# Nanobody mutations against the Rieske subunit of cytochrome b-c1

The target is the Rieske subunit of the mitochondrial cytochrome b-c1 complex.

Target sequence: MTFMWTGKPLFVRHRTEKEITAEQNIALSELRDPQHDKDRVTNPTWVIIIGVCTHLGCVPIANAGDYGGYYCPCHGSHYDASGRMRKGPAPLNLEVPYYEFPDEDTVIVG

Starting nanobody, numbered sequentially along the chain: QVQLQESGGGLVQAGGSLRLSCAASGYTGDIDYMGWYRQAPGKEREFVAAIFIKDGTDYADSVKGRFTISRDNAKNTVYLQMNSLKPEDTAVYYCAAHFPDIGPELYWGQGTQVTVSS

The predicted pose of the binder on its target:
């Protein structure tokens, strides 16, 4: 799902058990911007990230690319289902904003 | 209403070639991403190739050097030239496109079957 937040796209992704397990199993040594999946989420089922490519600021496309996550069409950056940088020119993972889940149907961002 | 129509699938012997086409219709604005994905029986859909802004291209490692993606902008059509085909390339091949003026989602074709016999 994509929302607008503070003038930026906000991606909210519901992950399957398979997606969660796959992202938790990625070794930090494989990552250009090392960050364990557990440190990017509060509930592994939900990924909340800013949809601004860290290369030059284009909006990535969800469910595209080779890593089951996001793909930036401007210069071909691939992000995984945790929003982490996996291939291409971008230097950093997609940003995780501050957010809270007051209940299972509600998220408050910022 | 936007539609993507794949064509060019079929049965081919290992070592052979096929050329897939995907035409976008019902849309006159820009297309900033067109790509090919495939799904074999019992497996998840996987990335094959993409063509994006300024004809930048990207390929899955398993097809690099054998498959070539290209585009005819005048026809809003993307092509996938598949050479040196192997039985493991057998799958339904799906075209995908992104239309920035419509929204953030990919649009998907219905798929075309490619079967590579040994």
């Amino acid at each position: 799902m994509t929302f607008m937040w503070t003038g930026k796209p906000l991606f909210v992704r519901h992950r399957t058990e398979k997606e969660i397990t796959a992202e938790q199993n990625i070794a930090l040594s494989e990552l250009r911007d090392p960050q364990h999946d557990k440190d990017r989420v509060t509930n592994p089922t939900w990924v909340i990230i800013i949809g601004v490519c860290t290369h030059l600021g284009c909006v990535p496309i969800a469910n595209a690319g080779d890593y089951g996550g996001y793909y930036c069409p401007c210069h071909g950056s691939h992000y995984d289902a945790s929003g982490r940088m996996r291939k291409g020119p971008a230097p950093l993972n997609l940003e995780v904003p501050y957010y809270e889940f007051p209940d299972e149907d509600t998220v408050i961002v910022g | 209403q936007v539609q993507l129509q794949e064509s060019g699938g079929g049965l081919v012997q290992a070592g052979g070639s096929l050329r897939l086409s995907c035409a976008a219709s019902g849309y006159t604005g820009d297309i900033d991403y067109m790509g090919w994905y495939r799904q074999a029986p019992g497996k998840e859909r996987e990335f094959v190739a993409a063509i994006f802004i300024k004809d930048g291209t990207d390929y899955a490692d398993s097809v690099k050097g054998r498959f070539t993606i290209s585009r005819d902008n005048a026809k809003n059509t993307v092509y996938l030239q598949m050479n040196s085909l192997k039985p493991e390339d057998t799958a339904v091949y799906y075209c995908a496109a992104h239309f920035p003026d419509i929204g953030p989602e990919l649009y998907w074709g219905q798929g075309t079957q490619v079967t590579v016999s040994s």

All structures and binding effects described here are predicted by computation, and none is measured in a laboratory.

## Trial 1: glycine 56 to arginine

Changing the binder's glycine 56 to arginine sends computed binding sharply down from that of the starting design. Gly56, in CDR2, has no steady contact with the target, and with arginine there the nanobody has no reliable predicted placement. The mutation replaces a flexible residue with a long, positively charged one, but no lost glycine contact explains the drop.

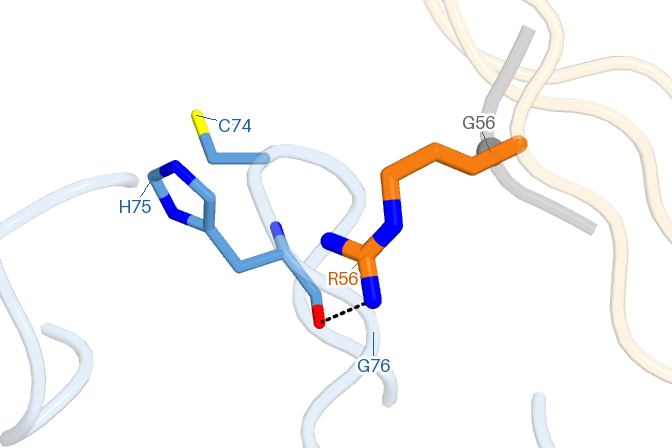
Glycine 56 to arginine near the target's Cys74, His75 and Gly76, with the old side chain in gray, the new one in orange and target residues in blue. Each close-up shows one of several predicted models, with close polar atoms joined by dashes; only those that persist from model to model count as bonds in the text.

## Trial 2: tyrosine 33 to phenylalanine and phenylalanine 52 to arginine

With tyrosine 33 changed to phenylalanine and phenylalanine 52 to arginine, computed binding falls steeply. In the starting design, Tyr33 of CDR1 rests against the target's Ile61 and Tyr71, while Phe52 of CDR2 covers its Tyr71 and the loop from Pro73 to Gly76. The variant's pose is too uncertain to read. Burying a charge on this largely nonpolar patch could be costly, although the effects of the two mutations cannot be separated here.

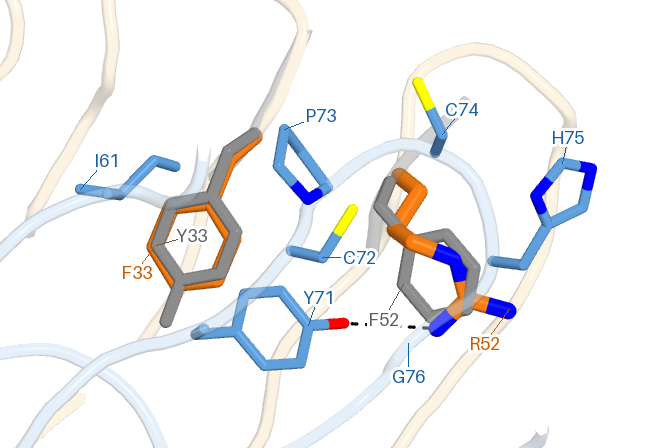
Tyrosine 33 to phenylalanine and phenylalanine 52 to arginine, with the target's Ile61 and Tyr71 through Gly76.

## Trial 3: aspartate 32 to valine

Aspartate 32 to valine, in CDR1, brings a large drop in computed binding. Asp32 lies against the target's Pro73, and the valine variant yields no dependable complex. A nonpolar side chain might seem a natural partner for proline, so the result suggests that aspartate contributes something beyond that contact.

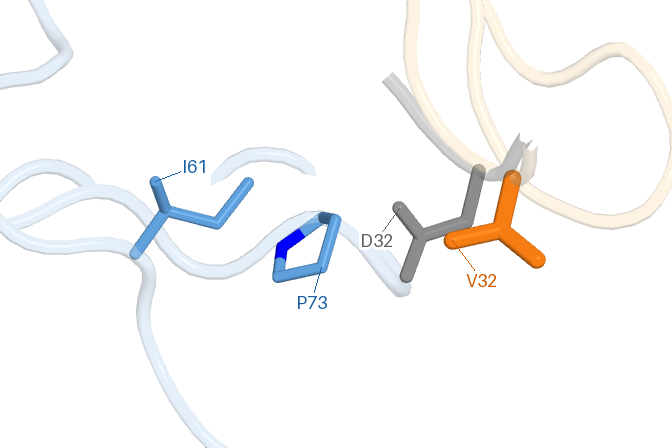
Aspartate 32 to valine beside the target's Ile61 and Pro73.

## Trial 4: aspartate 32 to leucine

Computed binding also goes far down for aspartate 32 to leucine. Leucine branches at the same carbon as aspartate and could in principle meet the target's Pro73, yet the binding mode is again unresolved. Since both nonpolar replacements fare badly, the aspartate's charge or its influence on the shape of CDR1 may matter.

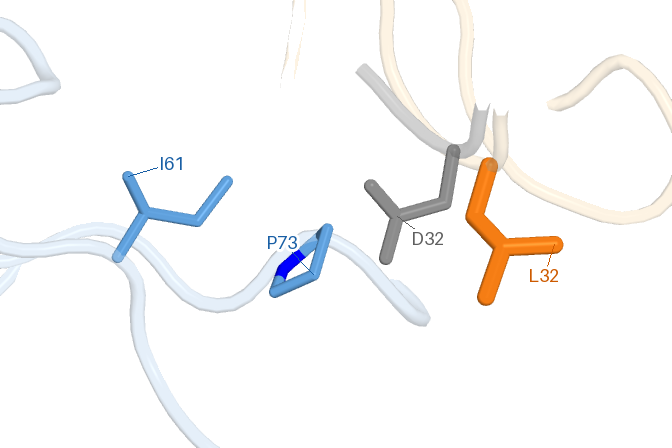
Aspartate 32 to leucine, shown with the target's Ile61 and Pro73.

## Trial 5: aspartate 32 to asparagine and phenylalanine 52 to tyrosine

Pairing aspartate 32 to asparagine with phenylalanine 52 to tyrosine lowers computed binding greatly. Both original residues touch the target's Pro73, and the variant cannot be placed with confidence. Asparagine keeps the shape of Asp32 without its charge, while tyrosine adds a hydroxyl to a ring already close to the target's loop. Either conservative change could be responsible.

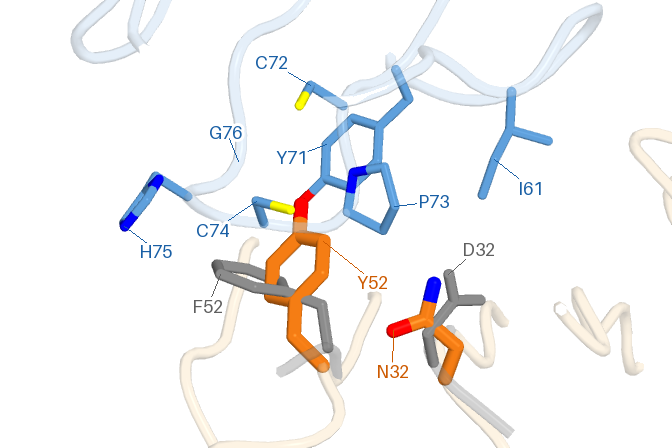
Aspartate 32 to asparagine and phenylalanine 52 to tyrosine, overlaid on the earlier design's pose near the target's Ile61 and Tyr71 through Gly76.

## Trial 6: aspartate 32 to proline and leucine 106 to proline

Aspartate 32 to proline, together with leucine 106 to proline, takes computed binding a long way down. Before the change, Asp32 meets the target's Pro73, and Leu106 of CDR3 makes nonpolar contact with its Ile61 and Ala64. Afterward, no clear pose emerges. Proline restricts the backbone and removes its hydrogen-bond donor, so either binder loop might be distorted.

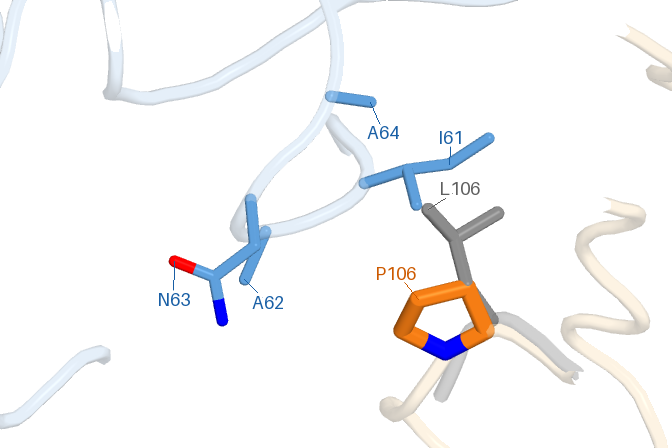
Leucine 106 to proline, superimposed on the earlier design's pose beside the target's Ile61 through Ala64.

## Trial 7: aspartate 58 to glutamate and leucine 106 to alanine

A large loss of computed binding follows aspartate 58 to glutamate combined with leucine 106 to alanine. Asp58, in CDR2, hydrogen-bonds to the target's His78 and forms a salt bridge with its Lys87. The variant's placement is uncertain. Glutamate may carry the charge too far out, or alanine may be too short to replace Leu106 against the target's Ile61 and Ala64.

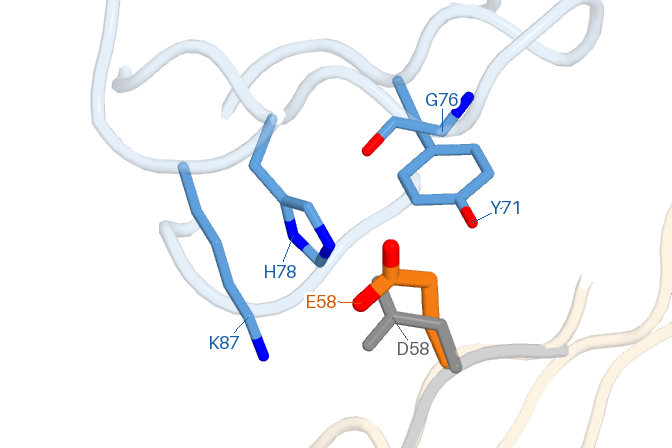
Aspartate 58 to glutamate, laid onto the earlier design's pose with the target's Tyr71, Gly76, His78 and Lys87.

## Trial 8: tyrosine 33 to phenylalanine

On its own, tyrosine 33 to phenylalanine drives computed binding far down, so the starting sequence remains the best design so far. The ring that meets the target's Ile61 and Tyr71 is retained, yet the predicted complex becomes unreliable. Tyr33 shows no hydrogen bond to the target, so its contacts do not explain why the hydroxyl should matter in this design.

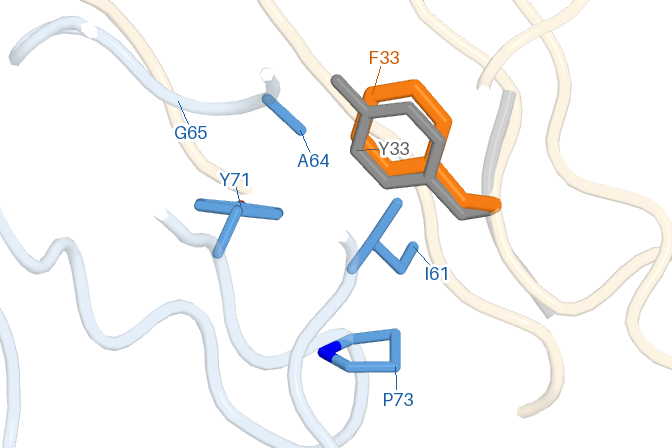
Tyrosine 33 to phenylalanine among the target's Ile61, Ala64, Gly65, Tyr71 and Pro73.

## Trial 9: phenylalanine 52 to leucine

Phenylalanine 52 to leucine raises computed binding and is carried forward. Leu52 keeps the contacts with the target's Tyr71, Pro73 and His75 but gives up Cys74 and Gly76. Elsewhere, the binder's Asp58 settles against the target's Tyr71, and framework residue Asp61 gains a salt bridge with its Lys87. Packing is lost between the binder's Glu44 and the target's Lys18, and between the binder's Ile53 and the target's Pro73.

Leucine is smaller and more pliable than an aromatic ring, and it may let the neighboring residues seat better while keeping the patch nonpolar.

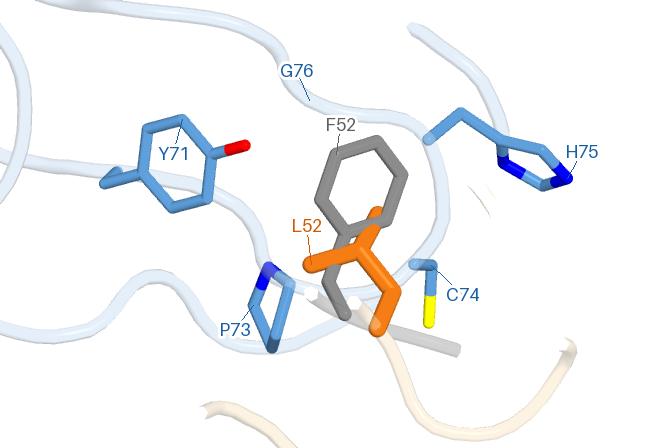
Phenylalanine 52 to leucine against the target's Tyr71 and Pro73 through Gly76.

## Trial 10: tyrosine 59 to aspartate

Computed binding goes down when tyrosine 59 to aspartate is added to the Leu52 design. This CDR2 position hydrogen-bonds to the target's Lys87 through its backbone, and that bond survives. However, the salt bridge between the binder's Asp61 and the same lysine disappears. An extra negative charge may displace Asp61, or the tyrosine ring may have been supporting the local structure.

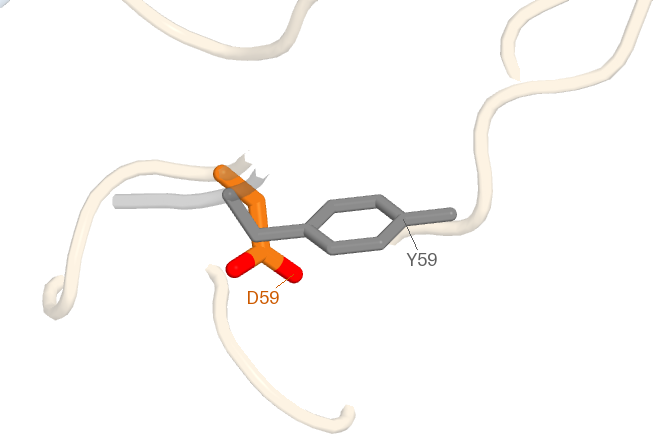
Tyrosine 59 to aspartate, with no target residue near enough to be drawn.

## Trial 11: tyrosine 33 to phenylalanine

With Leu52 in place, tyrosine 33 to phenylalanine leaves computed binding essentially unchanged and is not kept. Phe33 touches the target's Ile61 and Tyr71 just as tyrosine does. The binder's Phe47 gains a backbone hydrogen bond to the target's Asp66, and its Ile53 regains packing against the target's Pro73, without a net benefit.

The hydroxyl is therefore dispensable here. The contrast with trial 8 suggests that the starting pose is fragile and that Leu52 makes it more tolerant.

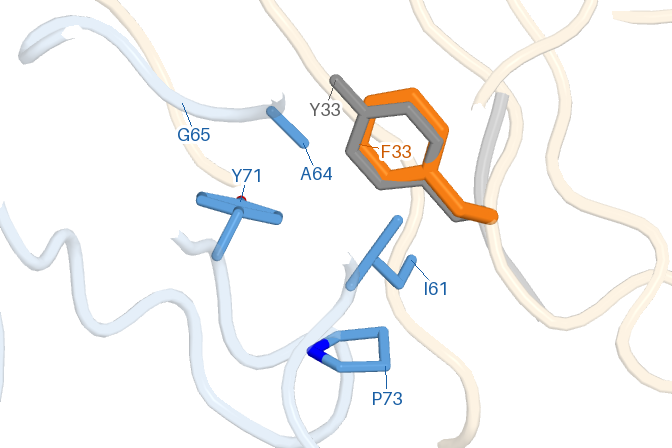
Tyrosine 33 to phenylalanine, drawn with the target's Ile61, Ala64, Gly65, Tyr71 and Pro73.

## Trial 12: aspartate 58 to glutamine

Aspartate 58 to glutamine makes computed binding plunge. In the best design so far, Asp58 hydrogen-bonds to the target's Tyr71 and His78, both on strands, and also rests against that tyrosine. With glutamine, no trustworthy pose remains. Glutamine is longer and neutral, and the glutamate of trial 7 is also longer, so a need for short reach would fit both results. A role for the charge is also possible.

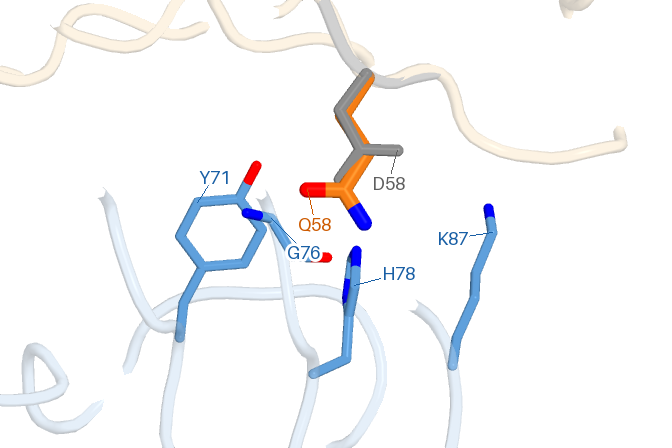
Aspartate 58 to glutamine, overlaid on the earlier design's pose near the target's Tyr71, Gly76, His78 and Lys87.

## Trial 13: tyrosine 33 to leucine

Computed binding goes up with tyrosine 33 to leucine, which joins Leu52 in the best design so far. Leu33 holds on to the target's Ile61 and Tyr71 and also reaches Pro73. The binder's Leu52 now touches the target's Gly76, and its Ile53 lies against Pro73 again. Since phenylalanine brings no gain at this position, the benefit probably comes from leucine's compact, branched shape more than from removing the hydroxyl.

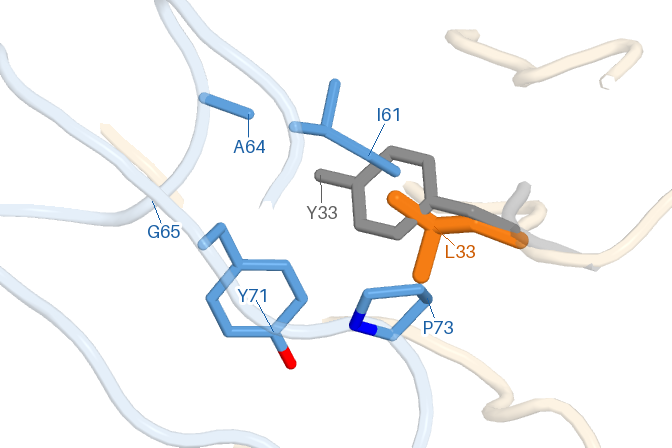
Tyrosine 33 to leucine beside the target's Ile61, Ala64, Gly65, Tyr71 and Pro73.

## Trial 14: glycine 29 to serine

For glycine 29 to serine, computed binding stays about level, and the glycine is retained. Neither residue makes a lasting contact with the target from this part of CDR1. The position appears to accept a small polar side chain without offering it a partner.

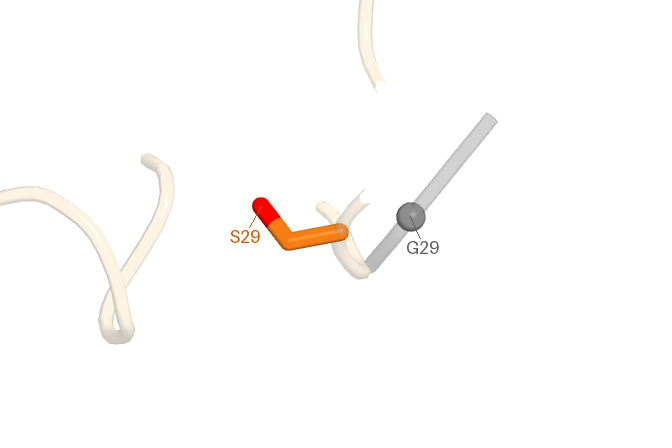
Glycine 29 to serine, with no target residue close enough to show.

## Trial 15: glycine 56 to arginine and proline 104 to threonine

Together, glycine 56 to arginine and proline 104 to threonine move computed binding up, and both are carried forward. Where Gly56 has no steady partner, Arg56 hydrogen-bonds to the backbone of the target's Cys74 and lies against its His75. In CDR3, Pro104 only grazes the target's Ile61. Thr104 hydrogen-bonds to the target's Thr2, rests against Thr2 and Phe11, and forms a backbone-to-backbone hydrogen bond with Ala62. The binder's Leu52 loses its contact with the target's Gly76.

Threonine supplies a hydroxyl, a methyl group and a backbone NH that proline lacks, which plausibly suits this mixed surface. Neither mutation can take sole credit. Arg56 alone fares badly in trial 1, so its acceptance here apparently depends on the leucines, on Thr104 or on both.

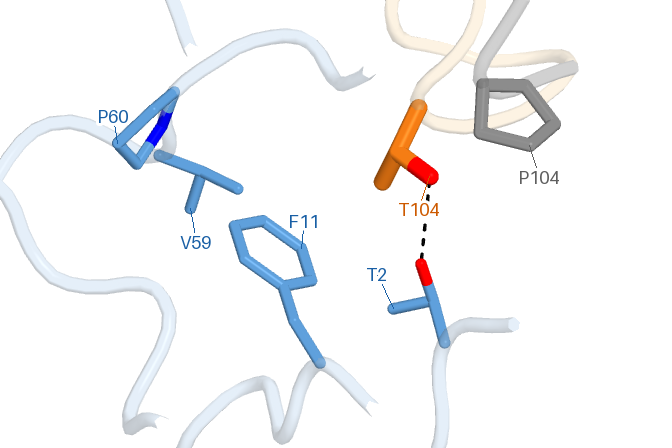
Proline 104 to threonine near the target's Thr2, Phe11, Val59 and Pro60.

## Trial 16: leucine 33 to proline and threonine 104 to leucine

Leucine 33 to proline with threonine 104 to leucine pulls computed binding far down, and neither is kept. Pro33 still touches the target's Ile61, Tyr71 and Pro73, but the binder's Asp32 and Ile53 lose their contacts with Pro73, including the backbone hydrogen bond from Ile53. Leu104 meets the target's Thr2 and Val59 while losing Phe11 and the hydrogen bonds to Thr2 and Ala62.

Proline may reshape CDR1 and shift its neighbors, and leucine cannot replace threonine's hydroxyl. Their separate contributions are unknown.

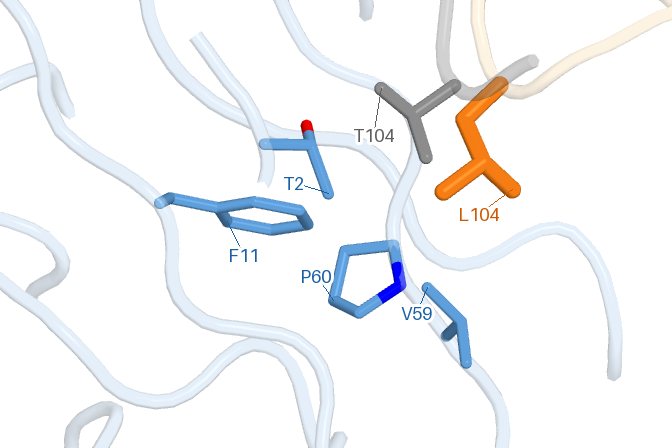
Threonine 104 to leucine, shown with the target's Thr2, Phe11, Val59 and Pro60.

## The final design

The best design overall comes from trial 15 and combines tyrosine 33 to leucine, phenylalanine 52 to leucine, glycine 56 to arginine and proline 104 to threonine. Its computed binding is far above that of the start, and its interface is predicted with confidence.

Final sequence: QVQLQESGGGLVQAGGSLRLSCAASGYTGDIDLMGWYRQAPGKEREFVAAILIKDRTDYADSVKGRFTISRDNAKNTVYLQMNSLKPEDTAVYYCAAHFPDIGTELYWGQGTQVTVSS

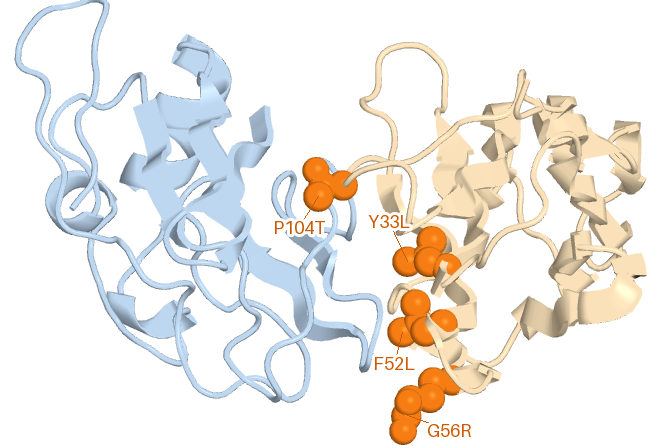
The whole final complex, with the target in pale blue, the binder in pale orange and the side chains that differ from the start as orange spheres.

## What this target wants from a binder

The predictions favor medium-sized, branched nonpolar side chains over the target's Ile61, Tyr71 and Pro73. Leucine outperforms the original aromatic residue at binder positions 33 and 52. The binder's Ile53 adds packing and a backbone hydrogen bond at Pro73, while its His98 and Leu106 cover Ile61.

Around this patch, the predictions favor well-placed polar groups. The binder's short, acidic Asp58 engages the target's Tyr71 and His78, and its Asp61 and the backbone of Tyr59 hold the target's Lys87. Arg56 and Thr104 are favored as a pair once both leucines are present, the first reaching the target's Cys74 and His75 and the second its Thr2, Phe11 and Ala62. The framework's Tyr37, Phe47 and Glu44, never varied here, extend the interface to the target's Gly65, Asp66 and Lys18.

The predictions argue against nonpolar replacements for the binder's Asp32, a longer side chain at 58 and aspartate at 59. Proline at 32, 33 or 106, arginine or tyrosine at 52, leucine at 104 and alanine at 106 are also suspect, although each appears only alongside another mutation. Losses seen only in the starting design deserve caution, because the same mutation can have a different predicted effect once the central packing changes.